# Mutations in a minibinder against a Thermococcus ABC transporter ATPase

Target ATPase sequence: MIKVENLSILYRVNGREFLGLKNFSGEFMEGEIGVIFGPSGSGKTSLLLSIGTLLRPAEGRVLYDGVDVYSLLEKKVRELRKNLGISFQEPTFVNVLSVWENIELGLYASGRLNEEFKKRARELAETLGIAQILNKKPNEISGGEARRAAIVRALAHDPRTILLDEPTAYLDAGSAEKLIEILREERERGKILILTTHDPVLEKVADRRFTLQYGMPVGTET

Starting minibinder, 64 residues: MEFFLNMNKEEKEEFLKNVPKYIKEAVKRLNEVSDEDKEAKEAAQDIIDDLFTIMTFGPYLVGQ

The site on the target had three main parts. Glu74, Lys75 and Arg78 formed a charged helical patch. Leu105, Gly106, Tyr108 and Ala109, together with the loop residue Val94, offered a largely nonpolar surface. A second nonpolar patch included Leu49, Leu54 and Phe88. The binder met this site mostly through helix 3, with further contacts from helix 2 and its N-terminus.

All structures and changes in binding described here were predicted by computation, not measured. Each trial was compared with its parent, the best design up to that point.

## Trial 1: F52H

The predicted change in binding for F52H was a decrease, and the parent was kept. In binder helix 3, Phe52 had rested against target Leu105, Gly106, Ala109 and Arg153. The variant could not be placed reliably, but the smaller, more polar histidine ring probably suited this mostly nonpolar surface less well.

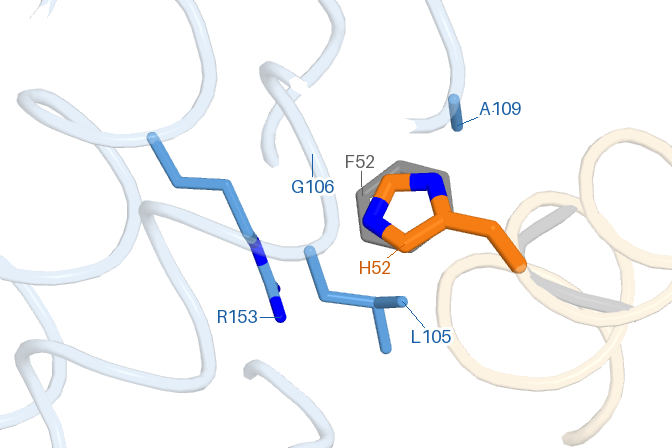
F52H is shown with the old side chain in gray, the new one in orange, and target Leu105, Gly106, Ala109 and Arg153 in blue. Throughout, dashed lines are the polar contacts of just the one model drawn; the text goes by what most predictions agree on, which may be fewer bonds.

## Trial 2: F52K/F57W

F52K/F57W was predicted to weaken affinity greatly and was discarded. Binder Phe57, also in helix 3, had contacted target Leu54, Ile86 and Phe88. No dependable structure emerged. Lysine may have brought an unwelcome charge near target Arg153, or tryptophan may have been too bulky, but their effects could not be separated.

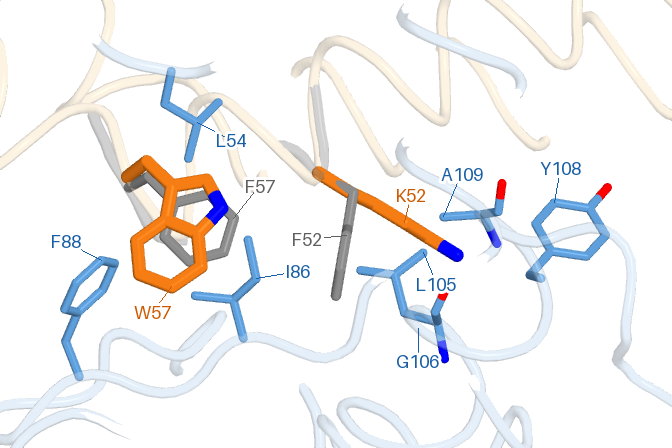
F52K/F57W is laid onto the parent's pose, with target Leu54, Phe88, Leu105 and Ala109.

## Trial 3: P20L

Following P20L, the complex was predicted to be less stable, so proline stayed. Pro20, in binder helix 2, had touched target Val94, while the position of its replacement was uncertain. Leucine is larger and lacks proline's backbone constraint, so either the fit or the local helix shape may have suffered.

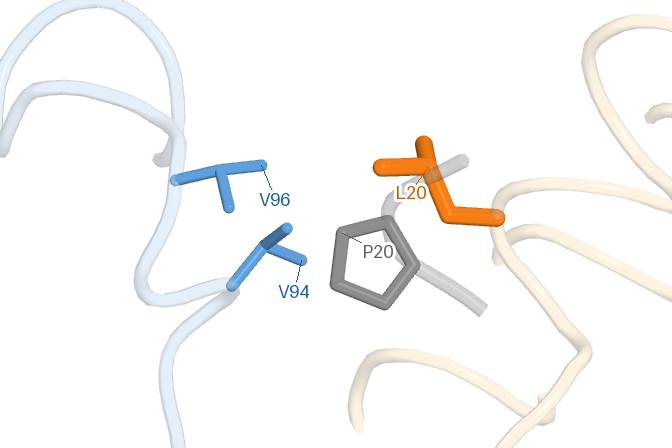
P20L is shown beside target Val94 and Val96.

## Trial 4: F52E/F57W

For F52E/F57W, the computed change in binding was a large decrease, and neither mutation was kept. The model gave no trustworthy contacts to replace those of the two phenylalanines. Burying a charge of either sign is usually costly, which could explain both charged variants at binder position 52, although both also carried F57W.

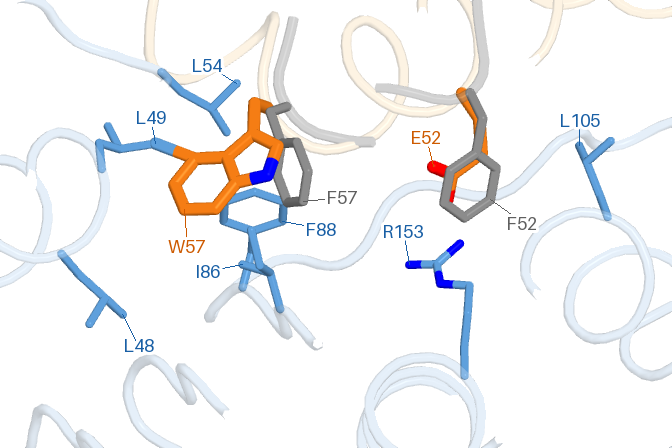
F52E/F57W is shown among target Leu54, Ile86, Phe88, Leu105 and Arg153.

## Trial 5: I23W

I23W left predicted affinity about where it was and was not carried forward. Ile23, in binder helix 2, had contacted target Leu105, and tryptophan reached Tyr108 as well. Elsewhere, binder Gln64 gained a contact with target Tyr11, while binder Met55 lost one with target Phe93. These changes may have offset each other.

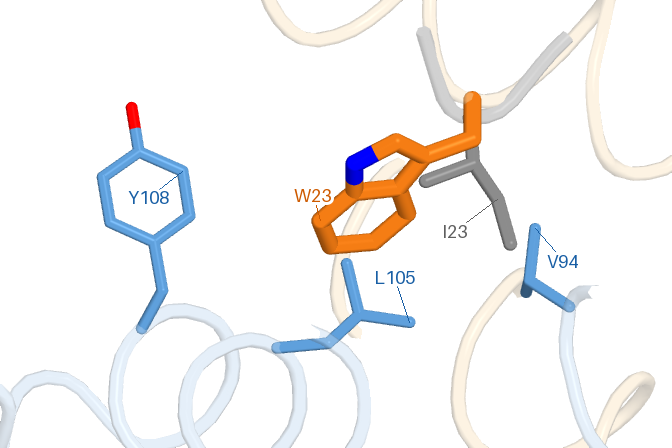
I23W is shown with target Val94, Leu105 and Tyr108.

## Trial 6: V27E/D50N

Following V27E/D50N, the modelled complex was far less stable, and the parent stood. Val27 in binder helix 2 had lain against target Tyr108. Asp50 in binder helix 3 had formed a salt bridge with target Arg78, despite sitting near the like charge of Glu74. The variant's pose was unresolved. Adding charge to a nonpolar contact, removing the salt bridge, or both could have been responsible.

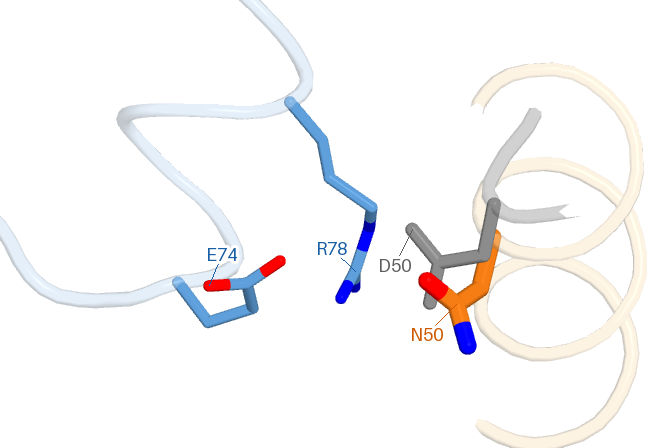
D50N is shown with target Glu74 and Arg78.

## Trial 7: Q45Y

The predicted change in binding for Q45Y was negligible, so glutamine remained. Gln45, in binder helix 3, had hydrogen-bonded to the backbone of target Tyr108. Tyrosine instead lay against target Gly111, apparently trading a polar contact for packing of similar worth.

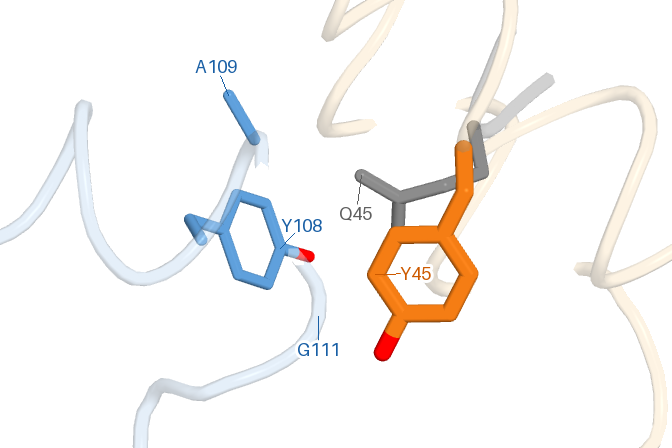
Q45Y is shown near target Tyr108, Ala109 and Gly111.

## Trial 8: M1N

M1N was predicted to weaken affinity sharply and was dropped. Met1, at the binder's N-terminus, had made a backbone hydrogen bond to target Glu74. That contact did not explain the result, since asparagine has the same backbone, and the variant gave no reliable structure to inspect.

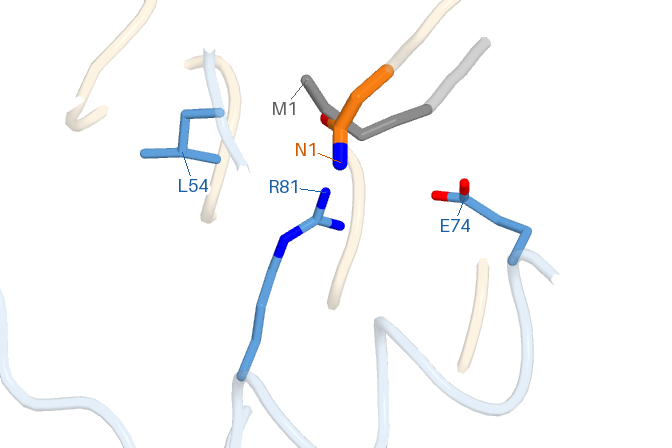
M1N is shown with target Leu54, Glu74 and Arg81.

## Trial 9: E2R/I23L

Following E2R/I23L, the complex was predicted to be more stable, and this variant became the parent. Glu2, in binder helix 1, had placed a negative charge beside target Glu74. Arginine kept the packing and backbone hydrogen bond to that residue, added a salt bridge with it, and hydrogen-bonded to the backbone of target Leu72. Binder Leu23 touched target Leu105 as isoleucine had. The charge reversal seemed the likelier cause, though neither mutation was tested alone.

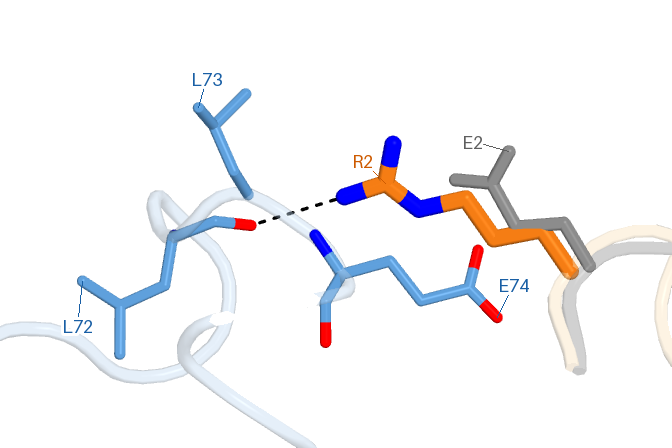
E2R is shown beside target Leu72, Leu73 and Glu74.

## Trial 10: E42D

For E42D, computed binding was essentially unchanged, and the parent was retained. Glu42, in binder helix 3, had formed a salt bridge with target Lys75 while lying close to target Glu79. The shorter aspartate made no lasting contact, so an attraction and a repulsion may have disappeared together.

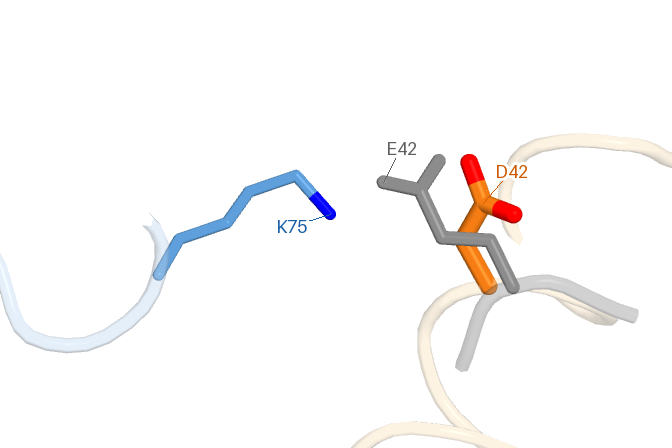
E42D is shown with target Lys75.

## Trial 11: K24L

K24L improved predicted affinity and was carried forward. Lys24, in binder helix 2, had made no consistent contact, whereas leucine settled against target Val94 and Leu97. This probably helped by covering more nonpolar loop surface. Elsewhere, binder Glu42 no longer lay near target Glu79, and binder Asp50 lost its packing against target Arg78.

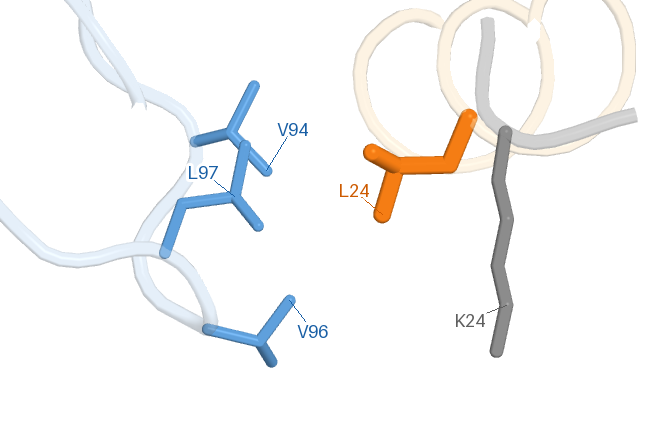
K24L is shown with target Val94, Val96 and Leu97.

## Trial 12: Q45K/L61I

Following Q45K/L61I, the modelled complex was less stable, and both helix 3 mutations were set aside. In this parent, binder Gln45 had hydrogen-bonded to the backbone of target Tyr108 and Ala109, but lysine found no steady partner. Binder Leu61 had contacted target Leu49 and Leu54, whereas isoleucine met target Leu55. Binder Phe57 also exchanged target Ile86 for Leu49. Either the lost hydrogen bonding or the rearranged packing could have caused the decline.

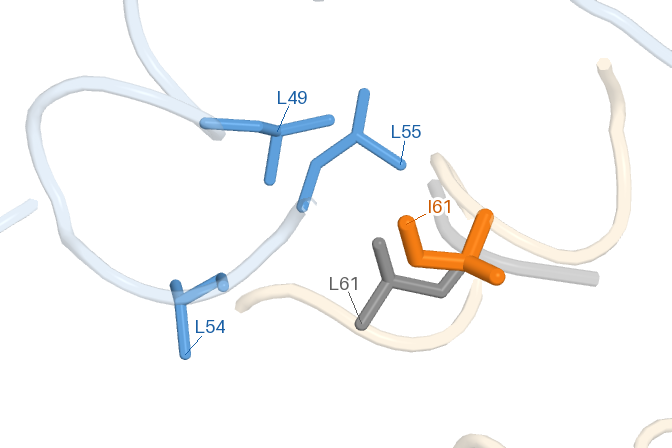
L61I is shown among target Leu49, Leu54 and Leu55.

## Trial 13: D49T

The predicted change in binding for D49T was an increase, giving a new parent. Asp49, in binder helix 3, had simply leaned on target Arg78. Threonine kept that contact, reached target Lys82 and hydrogen-bonded to the backbone of Ala109. Its methyl and hydroxyl groups plausibly suited a spot offering both packing and a polar partner. Binder Asp50 also regained its packing against target Arg78, although binder Asp46 came near the like charge of target Glu79.

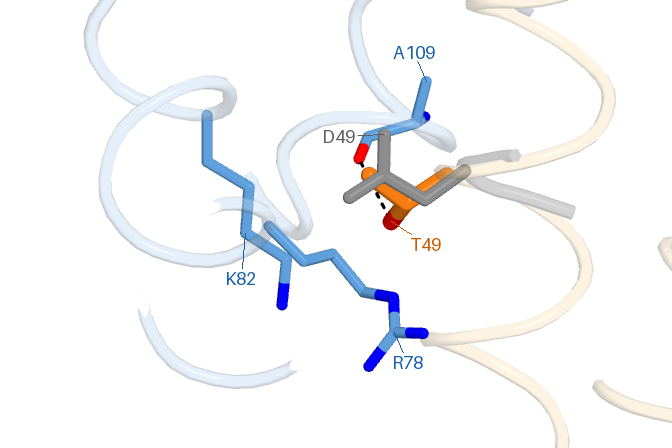
D49T is shown with target Arg78, Lys82 and Ala109.

## Trial 14: M1Y

M1Y was predicted to weaken affinity, so methionine stayed. By this stage, binder Met1 lay against target Leu54 and Arg81 besides making its backbone hydrogen bond to Glu74. Tyrosine preserved all of this and added a hydrogen bond to the Leu54 backbone, but binder Leu61 lost contact with that same target residue. The rigid ring may have disturbed neighboring packing that flexible methionine allowed.

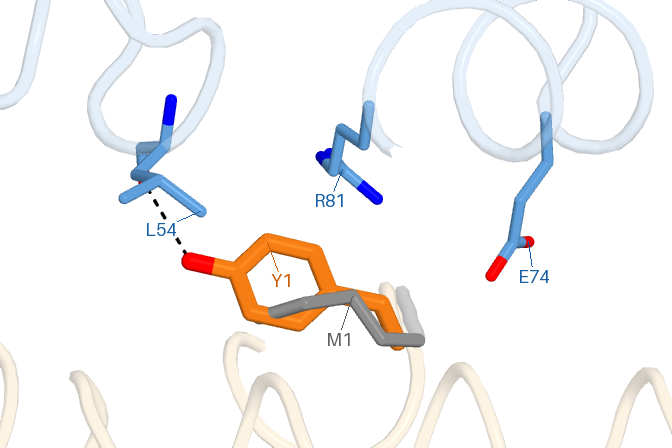
M1Y is shown beside target Leu54, Glu74 and Arg81.

## Trial 15: F57S

Following F57S, the complex was predicted to be more stable, and the mutation joined the parent. Binder Phe57 had touched target Leu54, Ile86 and Phe88, of which serine kept only Phe88. However, binder Thr53 now reached target Leu54, and binder Met55 reached target Thr92. Removing a bulky ring may have let helix 3 seat better as a whole.

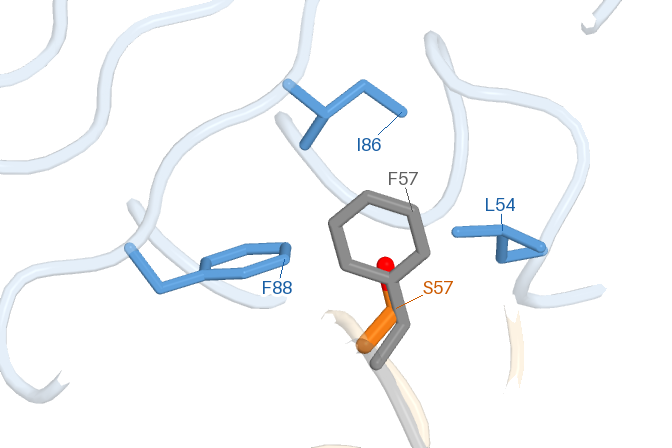
F57S is shown with target Leu54, Ile86 and Phe88.

## Trial 16: R2P/S57R

For R2P/S57R, computed binding decreased, and the parent was kept. Proline at binder position 2 still touched target Glu74 but lost arginine's hydrogen bonds to Leu72 and Glu74, consistent with its lack of any NH donor. Binder Arg57 spread from target Phe88 to Leu54 and Ile86, much as phenylalanine had, while binder Asp50 lost its packing against target Arg78. The missing hydrogen bonds and the restored bulk were both plausible causes.

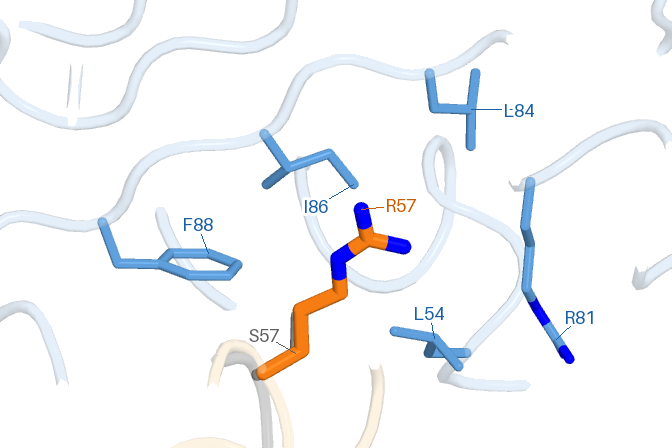
S57R is shown among target Leu54, Arg81, Leu84, Ile86 and Phe88.

## Trial 17: L24F/F52V

L24F/F52V lowered predicted affinity and was not adopted. Binder Phe24 failed to hold leucine's contacts with target Val94 and Leu97. Binder Val52 still reached target Leu105 and Ala109, but no longer Gly106 or Arg153. Packing thus thinned at both positions, apparently outweighing a new contact between binder Met55 and target Phe93.

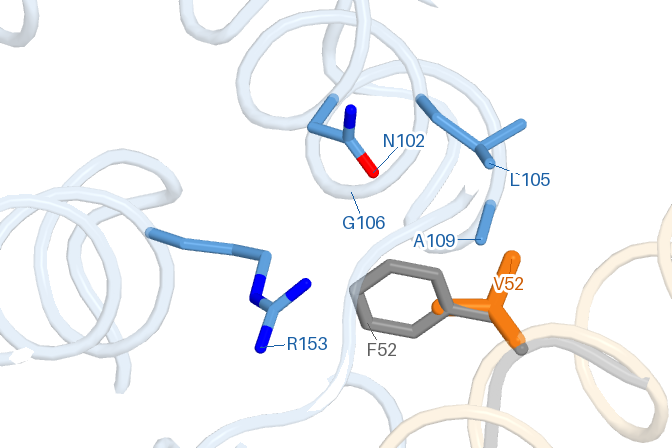
F52V is shown with target Asn102, Leu105, Gly106, Ala109 and Arg153.

## Trial 18: I48V/M55L

Following I48V/M55L, the modelled complex was more stable, and both helix 3 mutations were kept. Binder Val48 retained isoleucine's contact with target Tyr108 but not Ala109, and binder Leu55 touched target Thr92 and Val94 as methionine had. Binder Leu30 also lost contact with target Tyr108. These contacts did not explain the gain, and neither mutation could be credited alone.

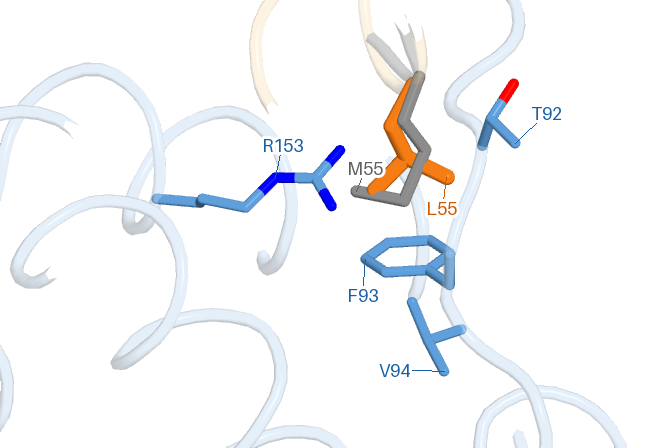
M55L is shown with target Thr92, Phe93, Val94 and Arg153.

## The resulting design: E2R/I23L/K24L/I48V/D49T/M55L/F57S

The best design overall had this sequence: MRFFLNMNKEEKEEFLKNVPKYLLEAVKRLNEVSDEDKEAKEAAQDIVTDLFTILTSGPYLVGQ

It was predicted to bind far better than the starting design, and its interface was modelled with confidence. In that model, binder Arg2 kept its hydrogen bonds but not its salt bridge with target Glu74, and binder Ser57 made no steady contact. Binder Asn31 lay against target Tyr108 and hydrogen-bonded to it.

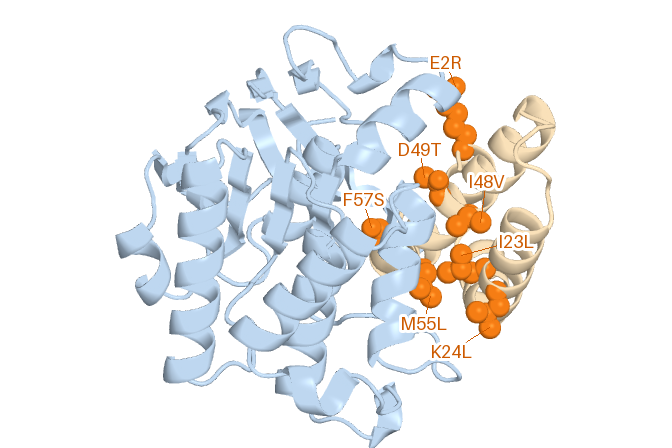
The whole final complex is shown with the target in pale blue, the binder in pale orange, and side chains that differ from the start as orange spheres.

## What this target wanted from a binder

The predictions favored nonpolar side chains over the surface around target Val94, Leu105 and Tyr108. Binder Phe52 lay there with Pro20, Val27, Val48 and leucines at positions 23, 24 and 55. At the second nonpolar patch, binder Tyr60, which was never varied, and Leu61 supplied packing, while a small serine was preferred to phenylalanine at position 57.

Around the charged patch, the favored design paired binder Glu42, Asp46 and Asp50 with target Lys75 and Arg78, although the Glu42 salt bridge appeared dispensable. It placed binder Met1 and Arg2 beside target Glu74, and used the neutral polar side chains of binder Gln45 and Thr49 to hydrogen-bond to the target's backbone.

The predictions argued against asparagine or tyrosine at binder position 1, leucine at 20 and histidine at 52. With less certainty, because the mutations came in pairs, they also disfavored charge at 27 or 52, valine at 52, proline at 2, phenylalanine at 24, lysine at 45, asparagine at 50, isoleucine at 61, and tryptophan or arginine at 57.